# Editing a helical minibinder against a Paenibacillus WG repeat protein

The starting design is a 92-residue minibinder whose three helices meet a largely β-stranded surface of a WG containing repeat family protein from Paenibacillus. Every structure here is a prediction, and every effect on binding is judged from those models rather than measured.

Target: MDETGNVVIPPQFSSVSPFSEGLAGVSIDGDKYGFINKLGEFVIPPQYYQVKDFSEGLAGFRFKTGGKWGYLNSLGEAVIRPKFQTVWAFVDGLAPVESKDRYGYIDRKGRYVLKNVFNTAHELKSGLGLVTYDGEWGYIDRYGHWVYKPNPG

Starting design: MSKKEFKKEVRAIKKELKKLQRDLKFAEKLAKKDPPSAEAAKIIFEMVKRQREDIKKDKELLKKLRKEYKKVGKEIKKVGKEIKKEEKKRKQ

A model of the two together, with the target as the first chain:
């Protein structure tokens, strides 16, 4: 409807996320989410309690409140099985994920590239991840080098 | 839904709420520090907003779950009374 790409919710959907990579997370009854294409057709049937937007071919999902997060592909296959407390989007082949109350960065196979040692971590932007470490802000690259090192305070 | 299943679901929601509330307190504390950039300030603001929304969603889910469980319990008692009434009619 508007120039920002916001989708108009069709009458049969109770909730619709913005389209990303041609798919949008939607629910019919506010209970379970699936993904529709731009024609409003389910590509991935409703079965998830919560989903994230697709980015680089993968989307975060979980089956229930209090459950772990994994990632599914555009065919609805769980390429990274549910095991994380929190997940974010893949950018430049890495995604920030939380396990044992600490964030790290994983690759598309679910393997840590940067170990879960951060208080918070965010999607890479211009090759850098904004993180907090020991309660302080920092910027880290994908190789684990600080570009802006946290200052003890 | 059984009493055991209800209690299990309530515990799961409460555990998530406890974590979300702890994370929110950390995010709010972090928001009071000088962020390294305007971009970082926007990120923490959005994180706080999303965490508050998630807490609200879980609280509403818990409220809905408790309401539905009470409704089912009342219906079971009502049906049980009707069964006893029908049994007395058959014995007379």
């Amino acid at each position: 409807m508007d120039e920002t790409g916001n989708v108009v919710i069709p009458p049969q959907f109770s909730s619709v996320s913005p389209f990303s990579e041609g798919l949008a997370g939607v629910s019919i009854d506010g209970d379970k989410y699936g993904f529709i294409n731009k024609l409003g057709e389910f590509v991935i049937p409703p079965q998830y309690y919560q989903v994230k937007d697709f980015s680089e071919g993968l989307a975060g999902f979980r089956f229930k409140t209090g459950g772990k997060w994994g990632y599914l592909n555009s065919l609805g296959e769980a390429v990274i099985r549910p095991k994380f407390q929190t997940v974010w989007a893949f950018v430049d082949g890495l995604a920030p994920v939380e396990s044992k109350d600490r964030y790290g960065y994983i690759d598309r196979k679910g393997r840590y590239v940067l170990k879960n040692v951060f208080n918070t971590a965010h999607e890479l932007k211009s090759g850098l991840g904004l993180v907090t470490y020991d309660g302080e802000w920092g910027y880290i690259d994908r190789y684990g080098h600080w570009v802006y090192k946290p200052n003890p305070g | 839904m059984s009493k055991k299943e209800f209690k299990k679901e309530v515990r799961a929601i409460k555990k998530e709420l406890k974590k979300l509330q702890r994370d929110l307190k950390f995010a709010e504390k972090l928001a009071k520090k000088d962020p390294p950039s305007a971009e970082a300030a926007k990120i923490i603001f959005e994180m706080v907003k999303r965490q508050r929304e998630d807490i609200k969603k879980d609280k509403e889910l818990l409220k809905k779950l408790r309401k539905e469980y009470k409704k089912v319990g009342k219906e079971i008692k009502k049906v049980g009374k009707e069964i006893k009434k029908e049994e007395k009619k058959r014995k007379q």

Helix 1 forms salt bridges with target Arg62, Glu98, Asp101 and Glu136. Helix 2 lies across target Trp88, His122, Leu130 and Trp137, and helix 3 reaches target Tyr49 and Thr65.

## F26V, P36E, L61F

This mutant is expected to enhance affinity. Binder Glu36 stays against target Trp137 and Tyr148, as the proline did, leaving Tyr139 but adding a hydrogen bond to Tyr148. Binder Phe61 keeps the leucine's partners, while Val26 gives up the phenylalanine's contacts. The binder also repositions, so no single edit can take credit. All three carry forward.

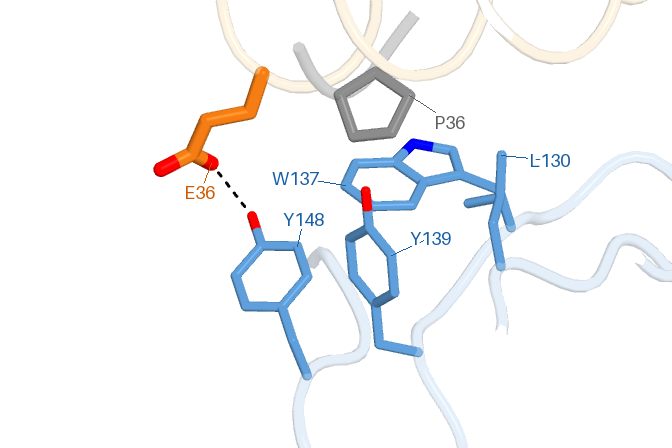
P36E beside target Trp137, Tyr139 and Tyr148, with the old side chain gray, the new one orange and target residues blue. The close-ups each come from a single predicted structure, whose polar contacts are dashed; the text counts only contacts that most of the models share.

## E9N, K29R, K77E

Again the edits are expected to enhance affinity, and they join the running best. Binder Arg29 hydrogen-bonds to the backbone of target Gly135, where lysine made no lasting contact, a plausible source of the gain. Binder position 9 still only grazes target Thr65 and Gly66, and position 77 stays off the interface.

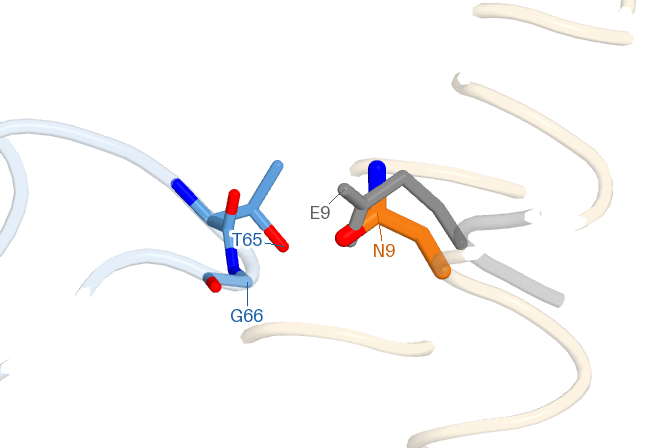
E9N near target Thr65 and Gly66.

## K19E, D34E, Q51R, D58I

These four are expected to reduce affinity sharply, and the complex can no longer be modelled reliably. Binder Lys19 had paired with target Glu98 and Asp101, which should repel a glutamate. Binder Asp58, in a loop, had bonded to target Tyr49, Arg62 and Thr65, polar work that isoleucine cannot do. Either loss could matter.

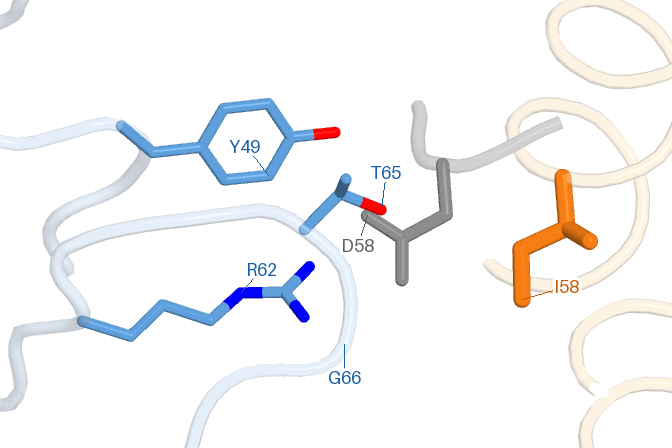
D58I laid onto the earlier design's pose, beside target Tyr49, Arg62 and Thr65.

## D23S, D58A

A large drop in affinity is expected here too, again without a trustworthy placement. Binder Asp23 had rested against target Thr120, but suspicion falls on binder Asp58, whose carboxylate is missing from both mutants that lack a reliable model.

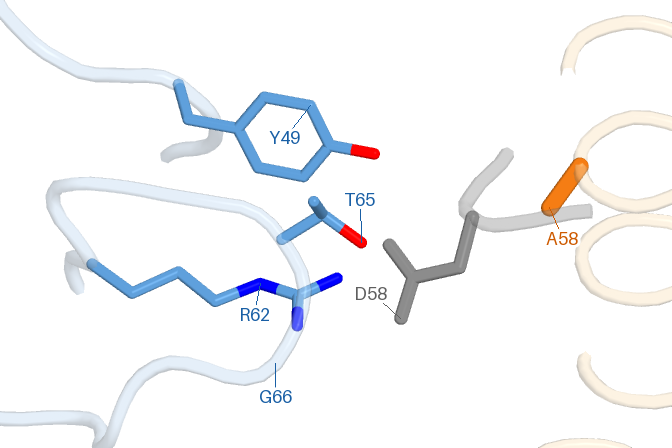
D58A laid onto the earlier design's pose, near target Tyr49, Arg62 and Thr65.

## E36K, M47P, K57F

This combination is expected to reduce affinity greatly. Binder Met47 touched target Trp88, Tyr103, Thr120 and His122; proline keeps only Trp88 and His122 and probably strains helix 2. Binder Phe57 merely brushes target Tyr33 and Tyr49, where lysine lay against Tyr49 and Gln50. Position 36 still meets target Trp137.

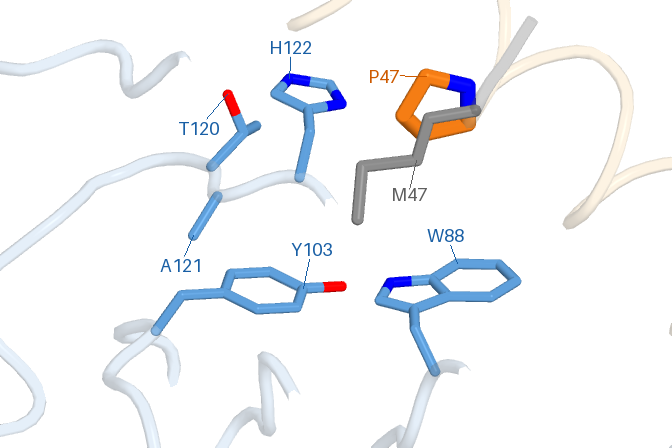
M47P among target Trp88, Tyr103, Thr120 and His122.

## Q51K, K57I

The pair is expected to enhance affinity and becomes part of the running best. Binder Lys51 trades the glutamine's contact with target Trp88 for a hydrogen bond to Thr86. Binder Ile57 still lies against target Tyr49 and Gln50, and its backbone now bonds to Tyr49. Either new bond may help.

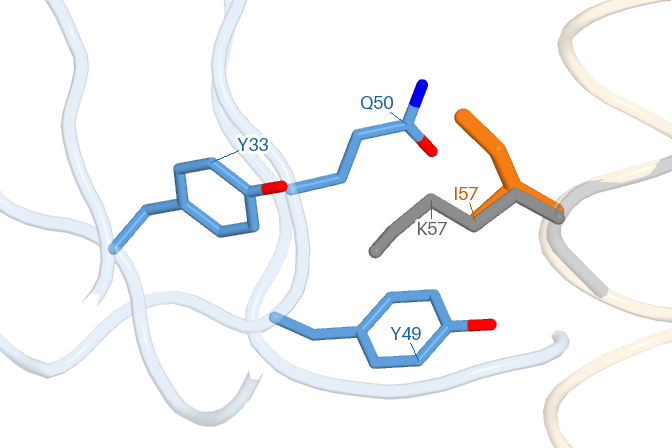
K57I beside target Tyr49 and Gln50.

## D23Q, A40D, D54E

Affinity is expected to fall steeply. The new contacts do not explain why: binder Asp40 bonds to target Tyr139 and Lys149, and binder Glu54 keeps the salt bridge to target Lys52 while reaching Trp69. Perhaps a charge is costly where Ala40 met target Trp137. The binder's salt bridges to target Glu136 also disappear.

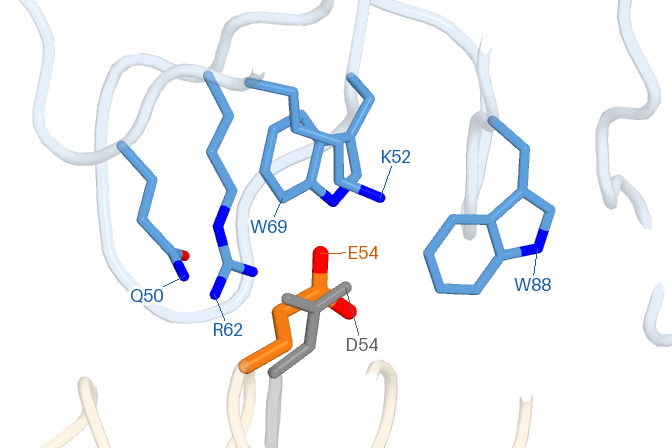
D54E among target Gln50, Lys52 and Trp69.

## I43N, F61K

Affinity is expected to stay about level, so the running best stands. Binder Asn43 remains against target Leu130, with a backbone hydrogen bond replacing the isoleucine's packing against His122. Binder Lys61 leaves target Thr65 but keeps Tyr49 and pairs with Asp31. Gains and losses may cancel.

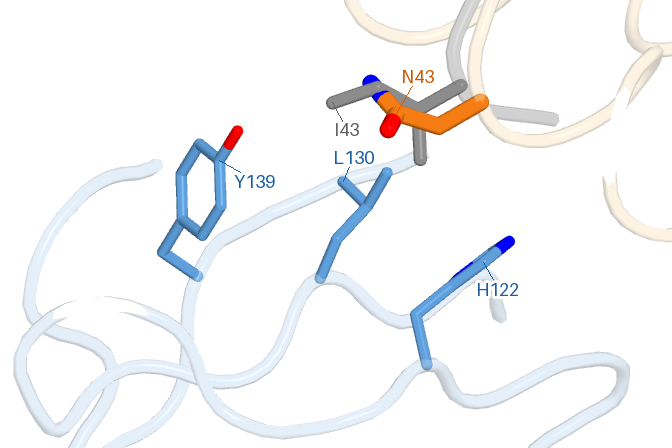
I43N beside target His122 and Leu130.

## I57F, F61Y

Little change in affinity is expected, and neither edit is kept. Binder Phe57 adds contact with target Tyr33 but loses the backbone bond to Tyr49, while Tyr61 reproduces the phenylalanine's contacts. This suggests Phe57 was not the main problem in the earlier proline mutant.

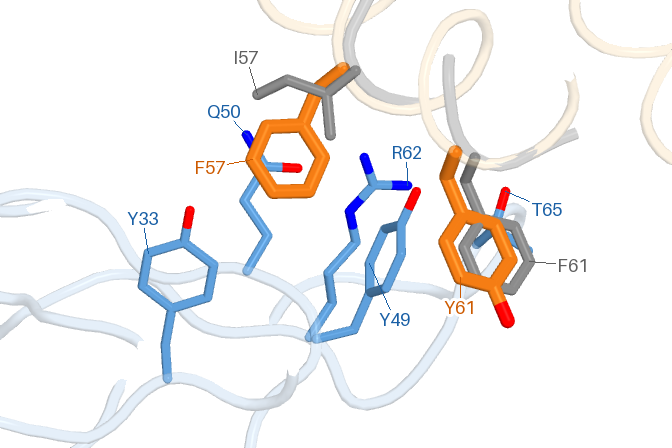
I57F and F61Y near target Tyr33, Tyr49, Gln50 and Thr65.

## K33R, K51E

Together these are expected to reduce affinity. Binder Arg33 preserves the salt bridge to target Glu136, which points toward position 51. There, glutamate exchanges the bond to target Thr86 for contacts with Trp88 and Tyr103, and its charge may sit poorly near target Glu98.

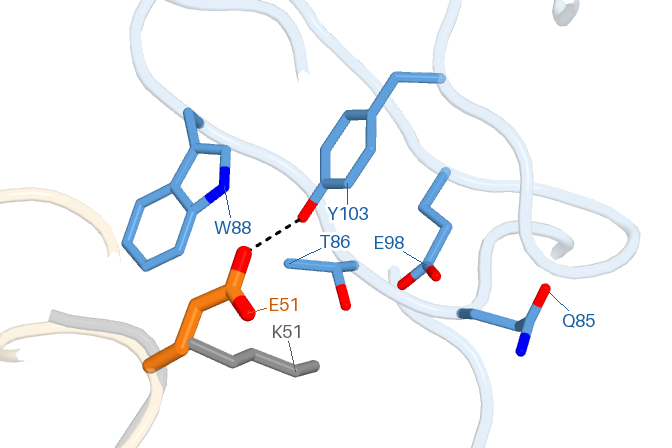
K51E among target Thr86, Trp88, Glu98 and Tyr103.

## K33H, R50M, K51Q

This mutant is expected to reduce affinity substantially. Three positive charges go, and with them the binder's links from Lys33 to target Glu136, Arg50 to target Glu123 and Lys51 to target Thr86. Binder Met50 and Gln51 both touch target Trp88, but that seems poor compensation, and the binder settles differently.

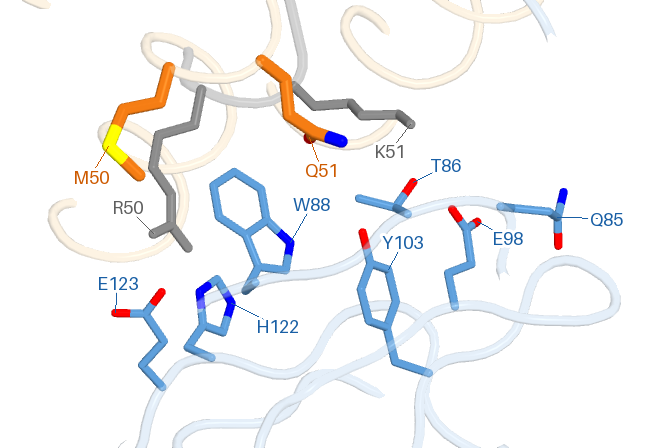
K51Q and R50M near target Thr86, Trp88 and Glu123.

## N9F, V26L, R50E

The expected effect is reduced affinity. Binder Phe9 makes firmer contact with target Thr65 and Gly66, and Leu26 adds target Thr132. Binder Glu50 stays against target Trp88 but switches its salt bridge from Glu123 to Lys52, and the bridges to target Glu136 vanish. Losing Arg50 is a plausible cause, as in the previous mutant.

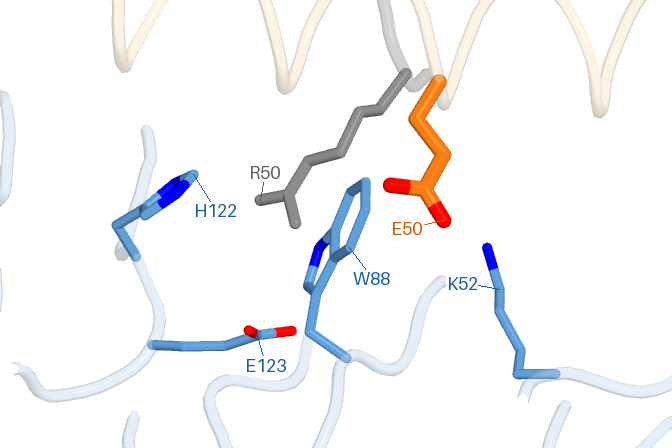
R50E among target Lys52, Trp88 and Glu123.

## R29A, A40E, D54Q, F61S

These edits are also expected to reduce affinity, with the binder moving on the surface. Binder Ala29 and Ser61 lose their predecessors' contacts, and neutral Gln54 cannot keep the salt bridge to target Lys52. Binder Glu40 gains a bond to target Tyr139, apparently not enough to offset the losses.

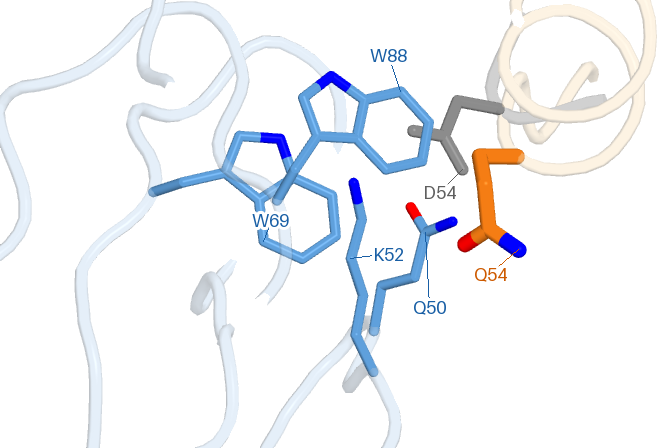
D54Q beside target Gln50, Lys52 and Trp88.

## A40I, F61R

Affinity is expected to be essentially unchanged, leaving the running best in place. Binder Ile40 extends the alanine's contact with target Trp137 to Leu130 and Tyr139, though binder Ser37 loses its hold on Trp137. Binder Arg61 lies against target Tyr49 and Thr65 as phenylalanine did, suggesting that a ring is optional there.

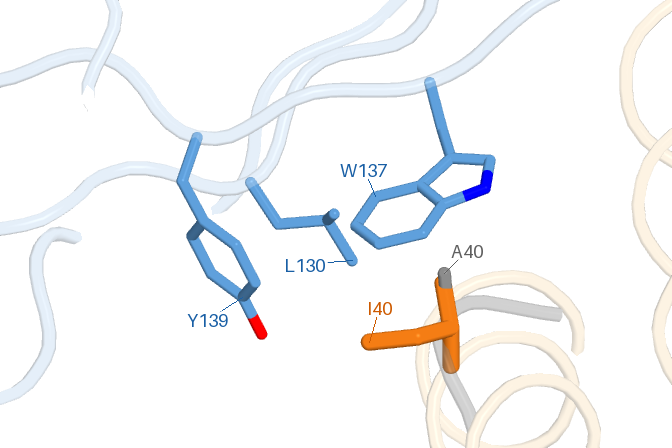
A40I against target Leu130, Trp137 and Tyr139.

## R29K, E36K, S37E, D58E

A marked loss of affinity is expected. Binder Lys29 drops the arginine's bonds to target Gly135 and Glu136, Lys36 moves from target Trp137 to Tyr148, and Glu37 loses the serine's hydrogen bond to Trp137. Binder Glu58 keeps target Arg62 and Thr65 but swaps Tyr49 for Gly66. The damage may be spread across several sites.

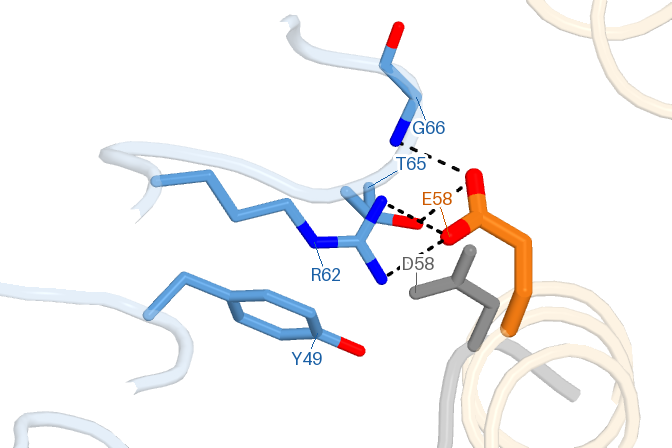
D58E among target Tyr49, Arg62, Thr65 and Gly66.

## K33E, S37V, A40G

This trio is expected to reduce affinity considerably. Binder Glu33 cannot pair with target Glu136, Val37 lacks the hydroxyl that could bond to target Trp137, and Gly40 loses the alanine's contact with that ring. Glycine may also loosen helix 2.

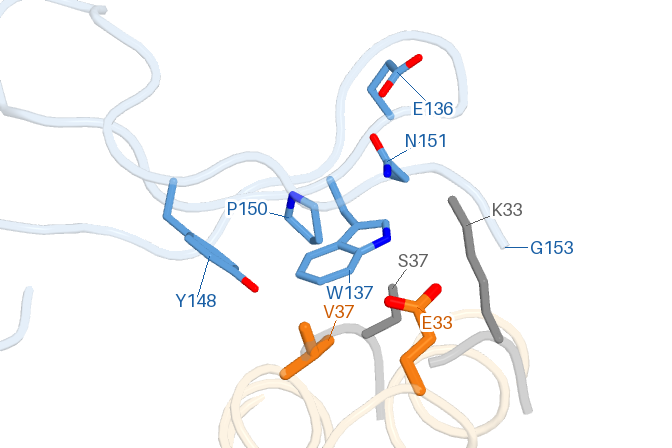
S37V and K33E near target Glu136, Trp137 and Tyr148.

## K3R, V26L, M47I, R52Y

These four are expected to enhance affinity, and all enter the running best. Binder Ile47 keeps target His122 and exchanges Thr120 for Trp88, while Leu26 adds target Thr132 to Gly135. Positions 3 and 52 stay clear of the target, so better nonpolar fit is a likely explanation. The salt bridges to target Glu136 disappear, suggesting they are dispensable.

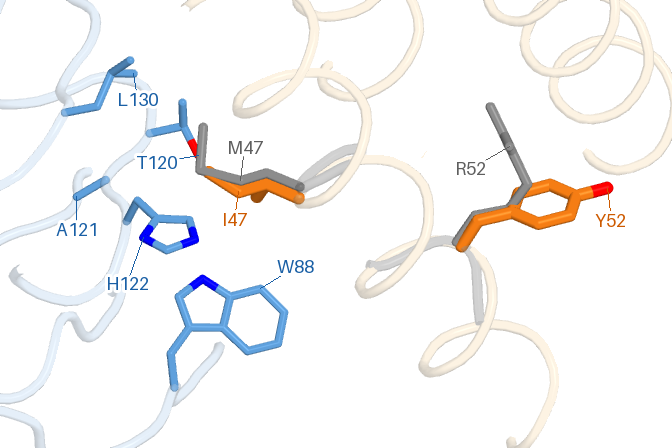
M47I and R52Y, with target Trp88, Thr120 and His122.

## I47V, D54G

Trimming both side chains is expected to reduce affinity, and the running best stays. Binder Val47 still touches target His122 but no longer reaches Trp88. Binder Gly54 retains a backbone bond to target Gln50 but loses the salt bridge to Lys52. Either loss could be responsible.

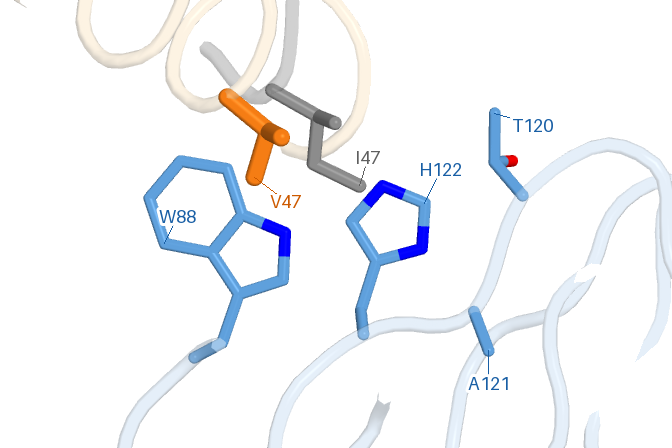
I47V near target Trp88 and His122.

## What this target wants

The best design overall carries F26L, P36E, L61F, E9N, K29R, K77E, Q51K, K57I, K3R, M47I and R52Y. Its interface is modelled with confidence, and it is expected to bind far better than the start.

Final design: MSRKEFKKNVRAIKKELKKLQRDLKLAERLAKKDPESAEAAKIIFEIVKRKYEDIKIDKEFLKKLRKEYKKVGKEIEKVGKEIKKEEKKRKQ

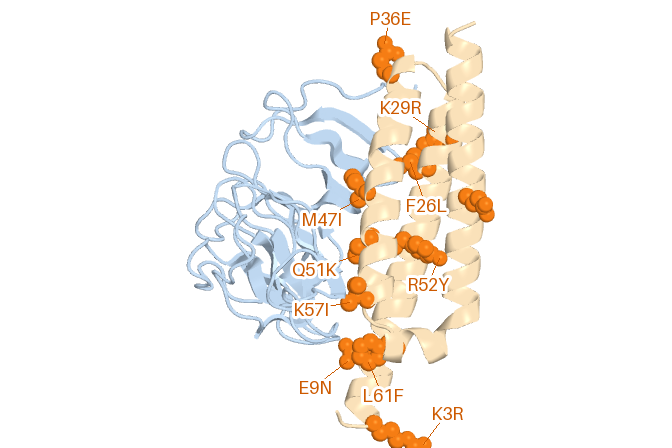
The final complex, with the target pale blue, the binder pale orange and side chains that differ from the start as orange spheres.

Every mutant combines edits, so single-position preferences remain inferences. The predictions favor a nonpolar core: binder Ile47 spanning target Trp88 and His122, Leu26 against target Thr132, and alanine or isoleucine at 40 against target Trp137. Binder positions 57 and 61 accept varied bulky side chains near target Tyr49 and Thr65.

Around that core, they favor matched charges. Binder Lys19 and Lys51 face target Glu98, and binder Arg50 meets target Glu123, while binder Asp54 and Asp58 pair with target Lys52 and Arg62. Binder Arg29 and Ser37 supply hydrogen bonds to target Gly135 and Trp137.

The models argue against acids at binder positions 19, 40, 50 and 51, against proline or glycine within helix 2, and against replacing Asp54 or Asp58, even with glutamate.